Researcher: The target is an isochorismatase-like domain-containing protein from Bacteroidales.

Target sequence: MKTLLVIDIQKELTHRAGIHKPGIFFDTVNAAIRKFREAGNTIVFIQHNSKLLEPGTHAWEIDERIDRNFIDKSIQKQHGNAFTATDLRQYLSSCGTTEVLICGMVTHQCVKATATGSVRLGYATSLLKNGHTNFHEDAAGIISRTEAALLELGVKTVDLQDINC

Starting minibinder: MTLEEAADIIEYLAENLKFMEENGADPEEFMELRFELEEFGDETEGVDLDEDQKREYREAFARVNKQ

Computed backbone of the complex, before any changes:
Amino acid sequence: MKTLLVIDIQKELTHRAGIHKPGIFFDTVNAAIRKFREAGNTIVFIQHNSKLLEPGTHAWEIDERIDRNFIDKSIQKQHGNAFTATDLRQYLSSCGTTEVLICGMVTHQCVKATATGSVRLGYATSLLKNGHTNFHEDAAGIISRTEAALLELGVKTVDLQDINC
Amino acid sequence: MTLEEAADIIEYLAENLKFMEENGADPEEFMELRFELEEFGDETEGVDLDEDQKREYREAFARVNKQ
């Protein structure tokens, strides 16, 4: 079974200036969500909790541009790796998940940490090409270097057209 | 908090700081990392961290405060 993890696409982050290629990012993430939903595969939305992302605030909410249904699974986290101190592993086990596709923000923080954690837990892990972004002044360089580093750990970057859900 | 969870968290925080130092980060990113390190310190008050983990935390905390 396959699961799409949609990491931290929350209003505090999505409304910051300088998001790299935001149109392509949202379009790519939403296309992946639709593919997984149509295939009957699992989708999990992750929301980060922090001082700037307090649960229940407007800033904390998943951005409305994301094709999320109220019944979709959502898990809150307090650390960069979405598996750390959360029910994510238990939930994925209950779904029979063996493969994980990761998208969201930001590339070099929670996305990288969660992809690394996924590999260490034994999931076949992929990163969605154009499905992760950041707001660094060298955003393209950050993306390239992060994708290369994750490849060294066995995380493939896959294009939307090549996802097998 | 378990010892395994604490080890994962400090590894992430230290690696994230290193990445931000090497590639640059905006002040808000460093401020958020500082808050995470403070929270880690509070959450691990009763956790029996080894000396390497304690040193890694102290060094990361000192470095983030220079930013």
């Amino acid at each position: 079974m396959k699961t799409l993890l949609v990491i931290d696409i929350q209003k505090e982050l999505t409304h910051r200036a300088g998001i790299h290629k935001p149109g392509i990012f949202f379009d790519t993430v939403n296309a992946a969500i639709r593919k997984f939903r149509e295939a009957g595969n699992t989708i999990v939305f992750i929301q980060h909790n922090s001082k700037l992302l307090e649960p229940g605030t407007h800033a904390w909410e998943i951005d409305e541009r994301i094709d999320r249904n109220f019944i979709d699974k959502s898990i809150q986290k307090q650390h960069g790796n979405a598996f750390t101190a959360t029910d994510l592993r238990q939930y994925l086990s209950s779904c029979g998940t063996t493969e994980v596709l990761i998208c969201g923000m930001v590339t070099h923080q929670c996305v990288k940490a969660t992809a690394t954690g996924s590999v260490r837990l034994g999931y076949a892990t992929s990163l969605l090409k154009n499905g992760h972004t950041n707001f660094h002044e060298d955003a393209a360089g950050i993306i390239s270097r992060t994708e290369a580093a994750l490849l060294e750990l066995g995380v493939k970057t896959v294009d939307l057209q090549d996802i097998n859900c | 908090m378990t010892l395994e969870e604490a080890a994962d968290i400090i590894e992430y925080l230290a690696e994230n700081l290193k990445f931000m130092e090497e590639n640059g980060a905006d002040p808000e990113e460093f401020m958020e990392l500082r808050f995470e390190l403070e929270e880690f310190g509070d959450e691990t008050e009763g956790v029996d961290l080894d000396e390497d983990q304690k040193r890694e935390y102290r060094e990361a905390f000192a470095r983030v405060n220079k930013q």

Modeller: Every structure and effect described here is a computed prediction, not a measurement.

Researcher: Do the binder swaps Y12D, A25F and E36V strengthen binding?

Modeller: No, predicted binding gets far weaker. Y12, on the first helix, rests against target G80, Q109 and A113, a surface that a short, charged aspartate probably cannot cover. A25 in the loop and E36 on the second helix have no steady contacts. The candidate has no reliable pose, so the cause is uncertain.

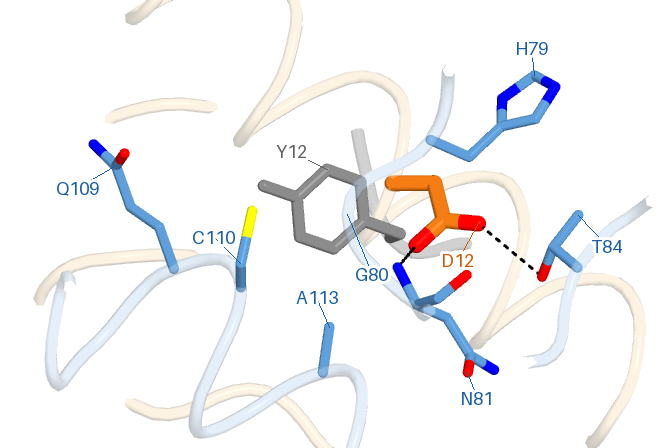
Y12D near target G80, Q109 and A113, with the old side chain gray, the new one orange and target residues blue. These views use one predicted model apiece and draw its polar contacts as dashes; only those that persist from model to model count as bonds in the text.

Researcher: Would Y12H, N23W and G24L hurt the binder's grip?

Modeller: Yes, the predicted grip is far weaker, with no dependable placement. Besides shrinking the Y12 ring, this alters the end of the first helix, where N23 and G24 make backbone hydrogen bonds to target H136, and N23 also bonds to target R145. Bulky residues may distort that turn.

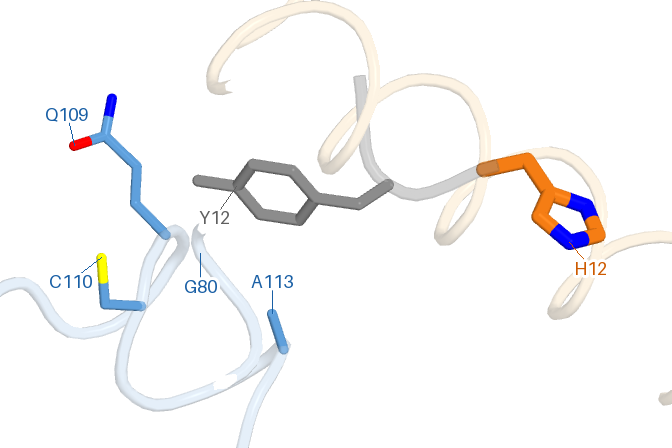
Y12H beside target G80, Q109 and A113.

Researcher: Would adopting E32W and E43K improve our hit?

Modeller: No, it is a predicted setback, and the pose is uncertain. On the second helix, E32 forms a salt bridge with target R16 and leans on target L52, while E43 only grazes target H79. Tryptophan cannot keep that bridge, though either swap could be responsible.

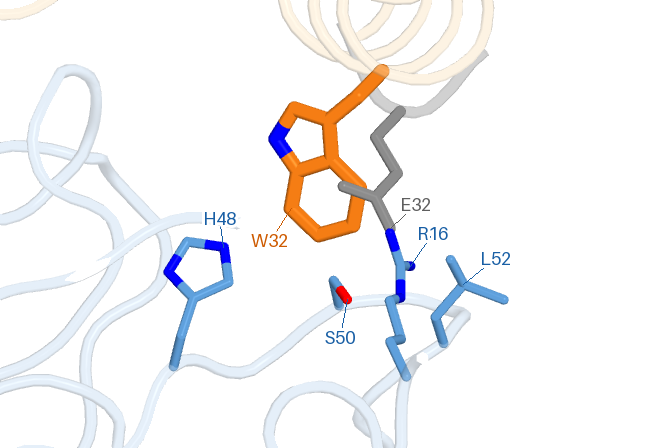
E32W near target R16, H48, S50 and L52.

Researcher: Do E11Q, F19H and E36S strengthen binding?

Modeller: No, modelled binding falls steeply, and no clear pose emerges. On the first helix, glutamine removes the charge pairing E11 with target R120. Histidine is also more polar than F19, so it may sit less well against target H108 and I142.

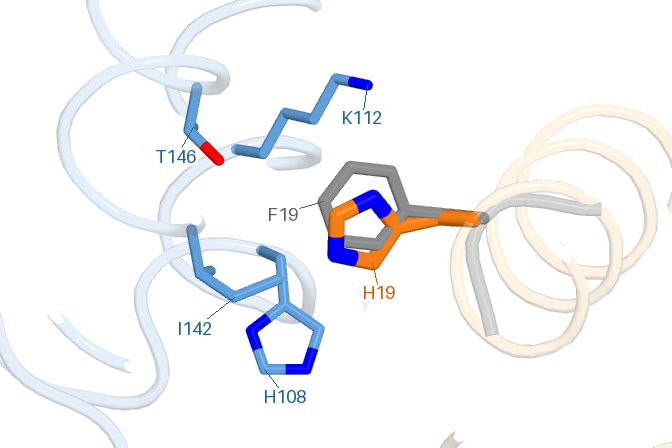
F19H laid onto the earlier design's pose, near target H108 and I142.

Researcher: Would I9L and E36R hurt the grip?

Modeller: Yes, a large loss is predicted, again without a trustworthy pose. I9, on the first helix, nestles against target H79 and T84. Leucine branches differently, and arginine reverses the charge at binder position 36, but the contacts do not explain so large a drop.

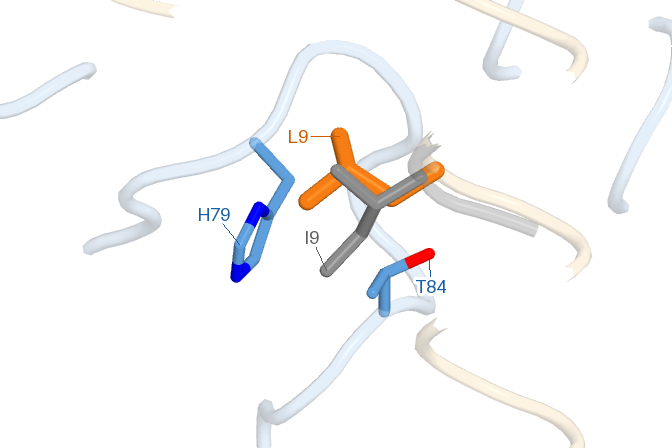
I9L beside target H79 and T84.

Researcher: Would switching to Y12I and E43S improve our hit?

Modeller: No, it is a major predicted setback with no settled pose. Isoleucine is hydrophobic but probably lacks the tyrosine's reach across target G80, Q109 and A113, although serine at binder position 43 may contribute. The starting design remains the reference.

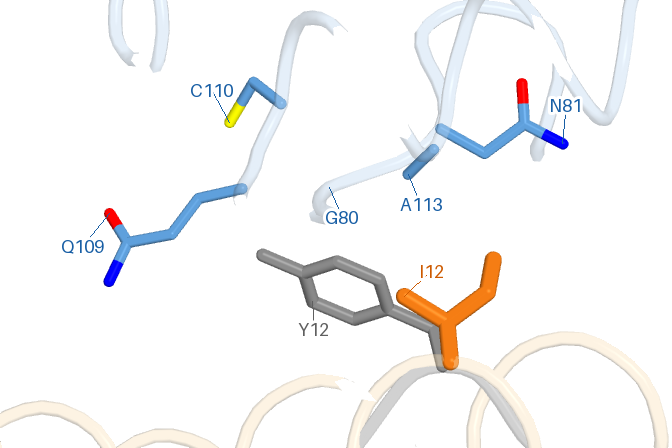
Y12I laid onto the earlier design's pose, near target G80, Q109 and A113.

Researcher: Do I9V and E28W strengthen binding?

Modeller: Yes, predicted binding is far stronger, and this becomes the reference. Early in the second helix, W28 gives up glutamate's salt bridge with target R16, but lies against target E12, L13, R16, L52 and L53 and hydrogen-bonds to that E12. Binder D26 takes over the bridge. V9 retains contact with target H79, while the binder's backbone bonds to target H136 disappear. Covering the leucines with a broad ring plausibly drives the gain, though the swaps are not separated.

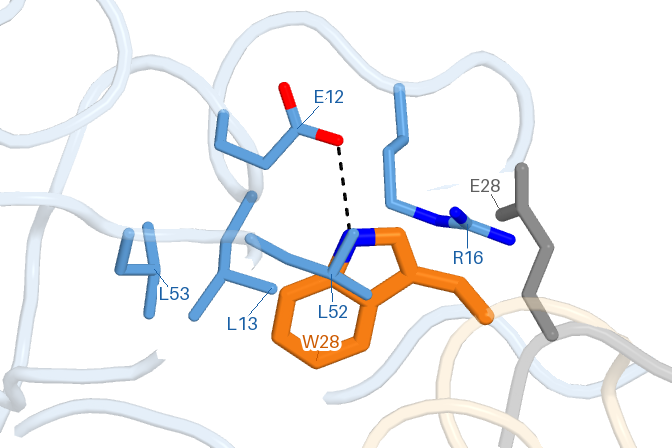
E28W among target E12, L13, R16, L52 and L53.

Researcher: Would E5A and E36L hurt the grip?

Modeller: Yes, it is predicted to weaken greatly, leaving the placement unresolved. E5, early in the first helix, touches target T84 and A85 and bonds to the latter's backbone, which alanine's side chain cannot do. E36 only brushes target Q78, H79 and G80, but leucine may suit that polar neighborhood poorly.

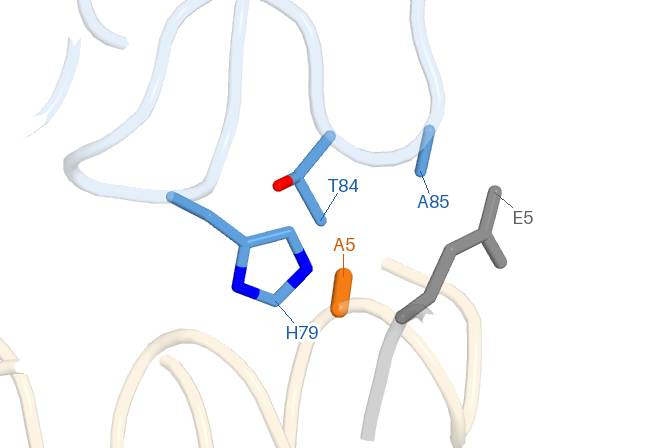
E5A laid onto the earlier design's pose, near target T84 and A85.

Researcher: Would replacing the reference with the D8N and Y12Q candidate improve our hit?

Modeller: No, the prediction is a severe setback. On the first helix, N8 loses aspartate's hydrogen bonds to target N81 and T84, and Q12 keeps only target A113 among the tyrosine's partners. Binder E5 also leaves target T84 and A85, suggesting that this end of the helix loosens.

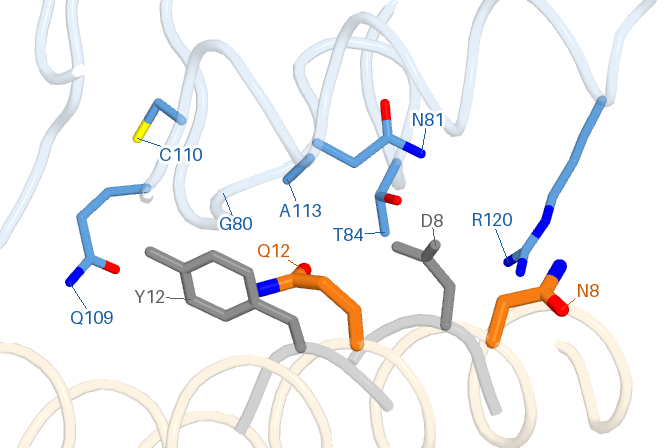
Y12Q and D8N near target G80, N81, T84, Q109 and A113.

Researcher: Do E32F and E39K strengthen binding?

Modeller: Yes, predicted binding strengthens, making this the reference. E32 bonded to target S50 and touched L52; F32 rests against target H48, S50, L52 and L53, probably extending the nonpolar cover beside binder W28. Further along the helix, E39 had no steady partner, whereas K39 donates hydrogen bonds to the backbone of target N49 and Q78. Binder E36 gains a bond to target H48 and G24 regains its bond to target H136, although E11 loses its bridge to target R120. Either swap could supply the benefit.

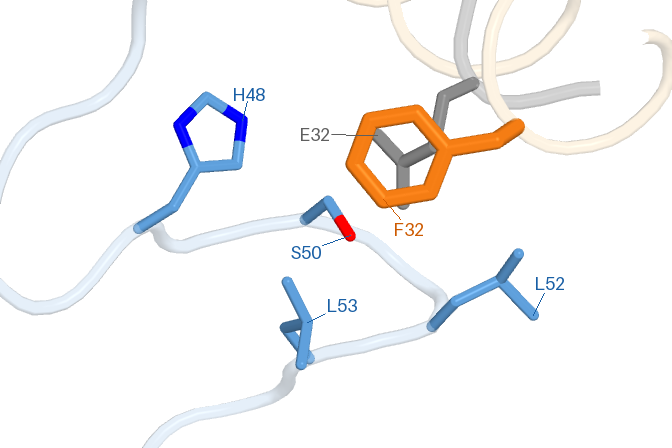
E32F against target H48, S50, L52 and L53.

Researcher: Would E5D, M31R and F35H hurt the grip?

Modeller: No, the predicted grip improves, and all three carry forward. D5 still touches target T84. On the second helix, H35 meets target K51 and L52 as phenylalanine did, while R31 has less contact with target L52 than methionine had. These contacts do not explain the gain.

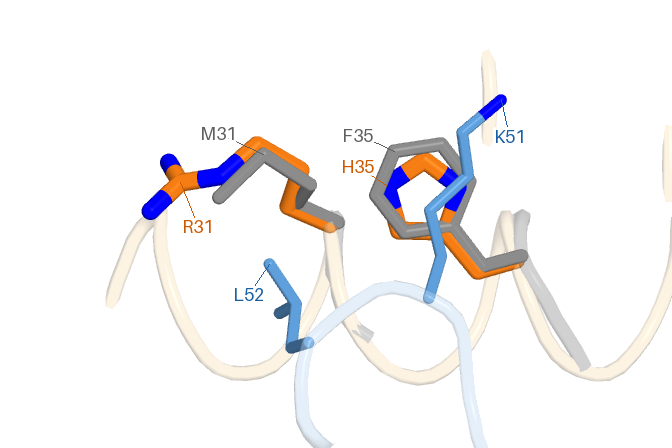
F35H and M31R beside target K51 and L52.

Researcher: Would taking G24M and H35Q improve our hit?

Modeller: No, it is a modelled setback. M24 loses glycine's backbone bond to target H136, perhaps because the loop needs glycine's flexibility. Q35 keeps target K51 and L52, but binder F32 slips off target S50 and L53.

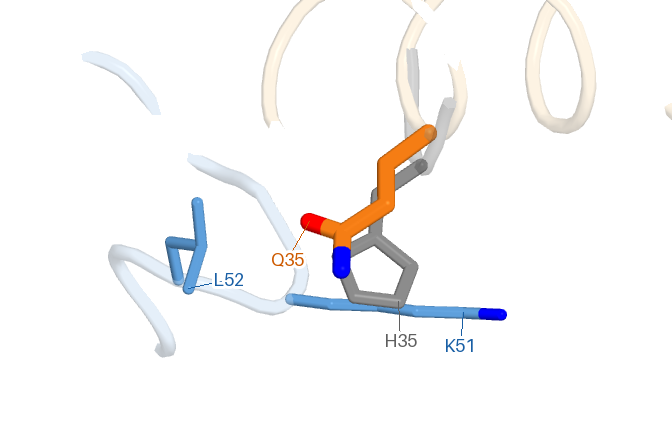
H35Q beside target K51 and L52.

Researcher: Do D5G, E29Q and F32Y strengthen binding?

Modeller: No, predicted binding stays about the same, so the reference stands. G5 scarcely reaches target T84, and Y32 makes only glancing contacts where phenylalanine sat snugly. On the second helix, Q29 stays against target F135 but trades a bond to target H136 for one to Q109. New polar contacts from binder D8, E11 and N16 may offset the lost packing.

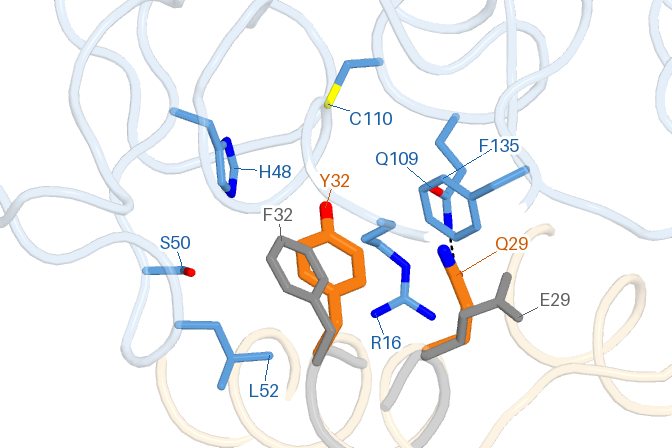
F32Y and E29Q near target H48, L52, Q109, C110 and F135.

Researcher: Would R31N and E36R hurt the grip?

Modeller: Yes, the predicted grip is much weaker. N31, like arginine, just skims target L52. R36 abandons glutamate's bond to target H48 for bonds to target H79 and the Q78 backbone, while binder F32 loses target S50 and L53. The long, positive side chain may displace the helix, so new hydrogen bonds need not mean a better fit.

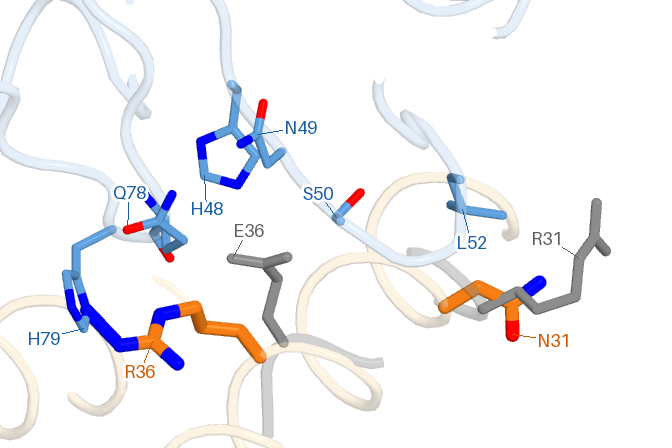
E36R and R31N near target H48, L52, Q78 and H79.

Researcher: Would moving to D8I and K39Y improve our hit?

Modeller: No, a setback is predicted. Isoleucine cannot maintain the salt bridge that D8 makes with target R120 in the reference. Y39 leans on target Q78 and H79 but loses lysine's bonds to the target backbone, and binder F32 again loosens. Nonpolar contact seems a poor substitute for these polar links.

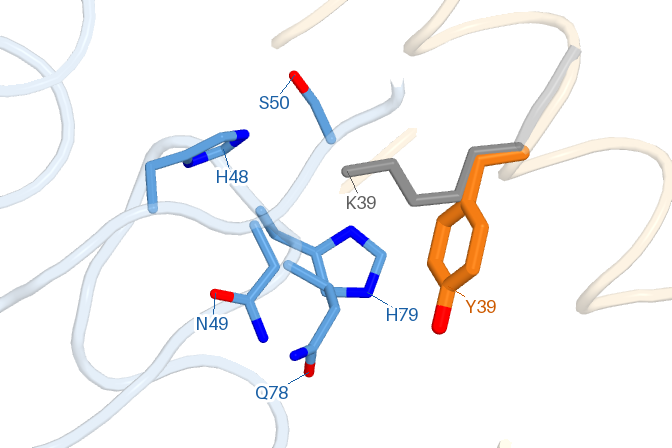
K39Y near target N49, Q78 and H79.

Researcher: Do D5F, F32P and K39L strengthen binding?

Modeller: No, predicted binding is far weaker, with no credible pose. Proline removes the ring covering target L52 and L53 and may kink the second helix. Leucine cannot make lysine's hydrogen bonds, and phenylalanine adds bulk near target T84. Their separate effects are unknown.

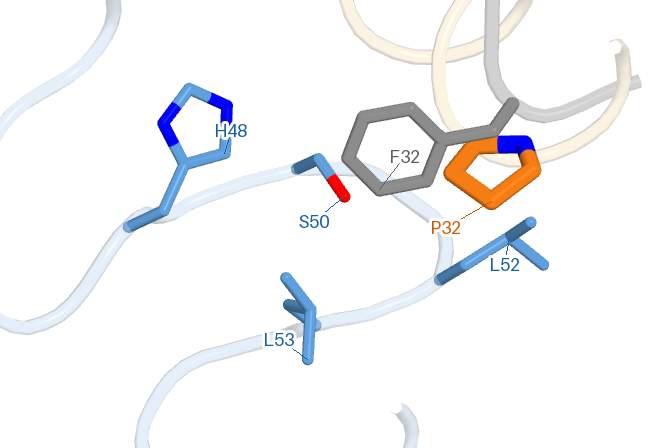
F32P laid onto the earlier design's pose, near target S50, L52 and L53.

Researcher: Which design comes out best overall?

Modeller: The reference carrying E5D, I9V, E28W, M31R, E32F, F35H and E39K. It has a confidently modelled interface and is predicted to bind far better than the start.

Final sequence: MTLEDAADVIEYLAENLKFMEENGADPWEFRFLRHELEKFGDETEGVDLDEDQKREYREAFARVNKQ

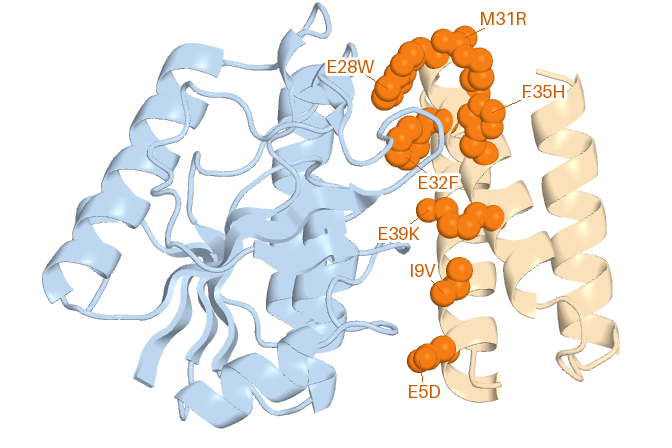
The whole final complex, with the target pale blue, the binder pale orange and side chains that differ from the start as orange spheres.

Researcher: What does this target want from a binder?

Modeller: The predictions favor aromatic side chains at four binder positions: Y12 against target G80, Q109 and A113, F19 against target H108 and I142, W28 over target L13, R16 and L52, and F32 over target S50, L52 and L53. Around these, they favor acidic D8 and D26 facing target R120 and R16, E36 bonding to target H48, K39 reaching the target backbone, and glycine at binder position 24 beside target H136. Compact V9 and the H35 ring fit against target H79 and K51, respectively.

They disfavor replacing binder Y12 or E36, since every such candidate fares far worse, and caution against bulk at position 24, proline at 32 and hydrophobic residues at 8 or 39. Because swaps always come in groups, each single-position preference remains an inference.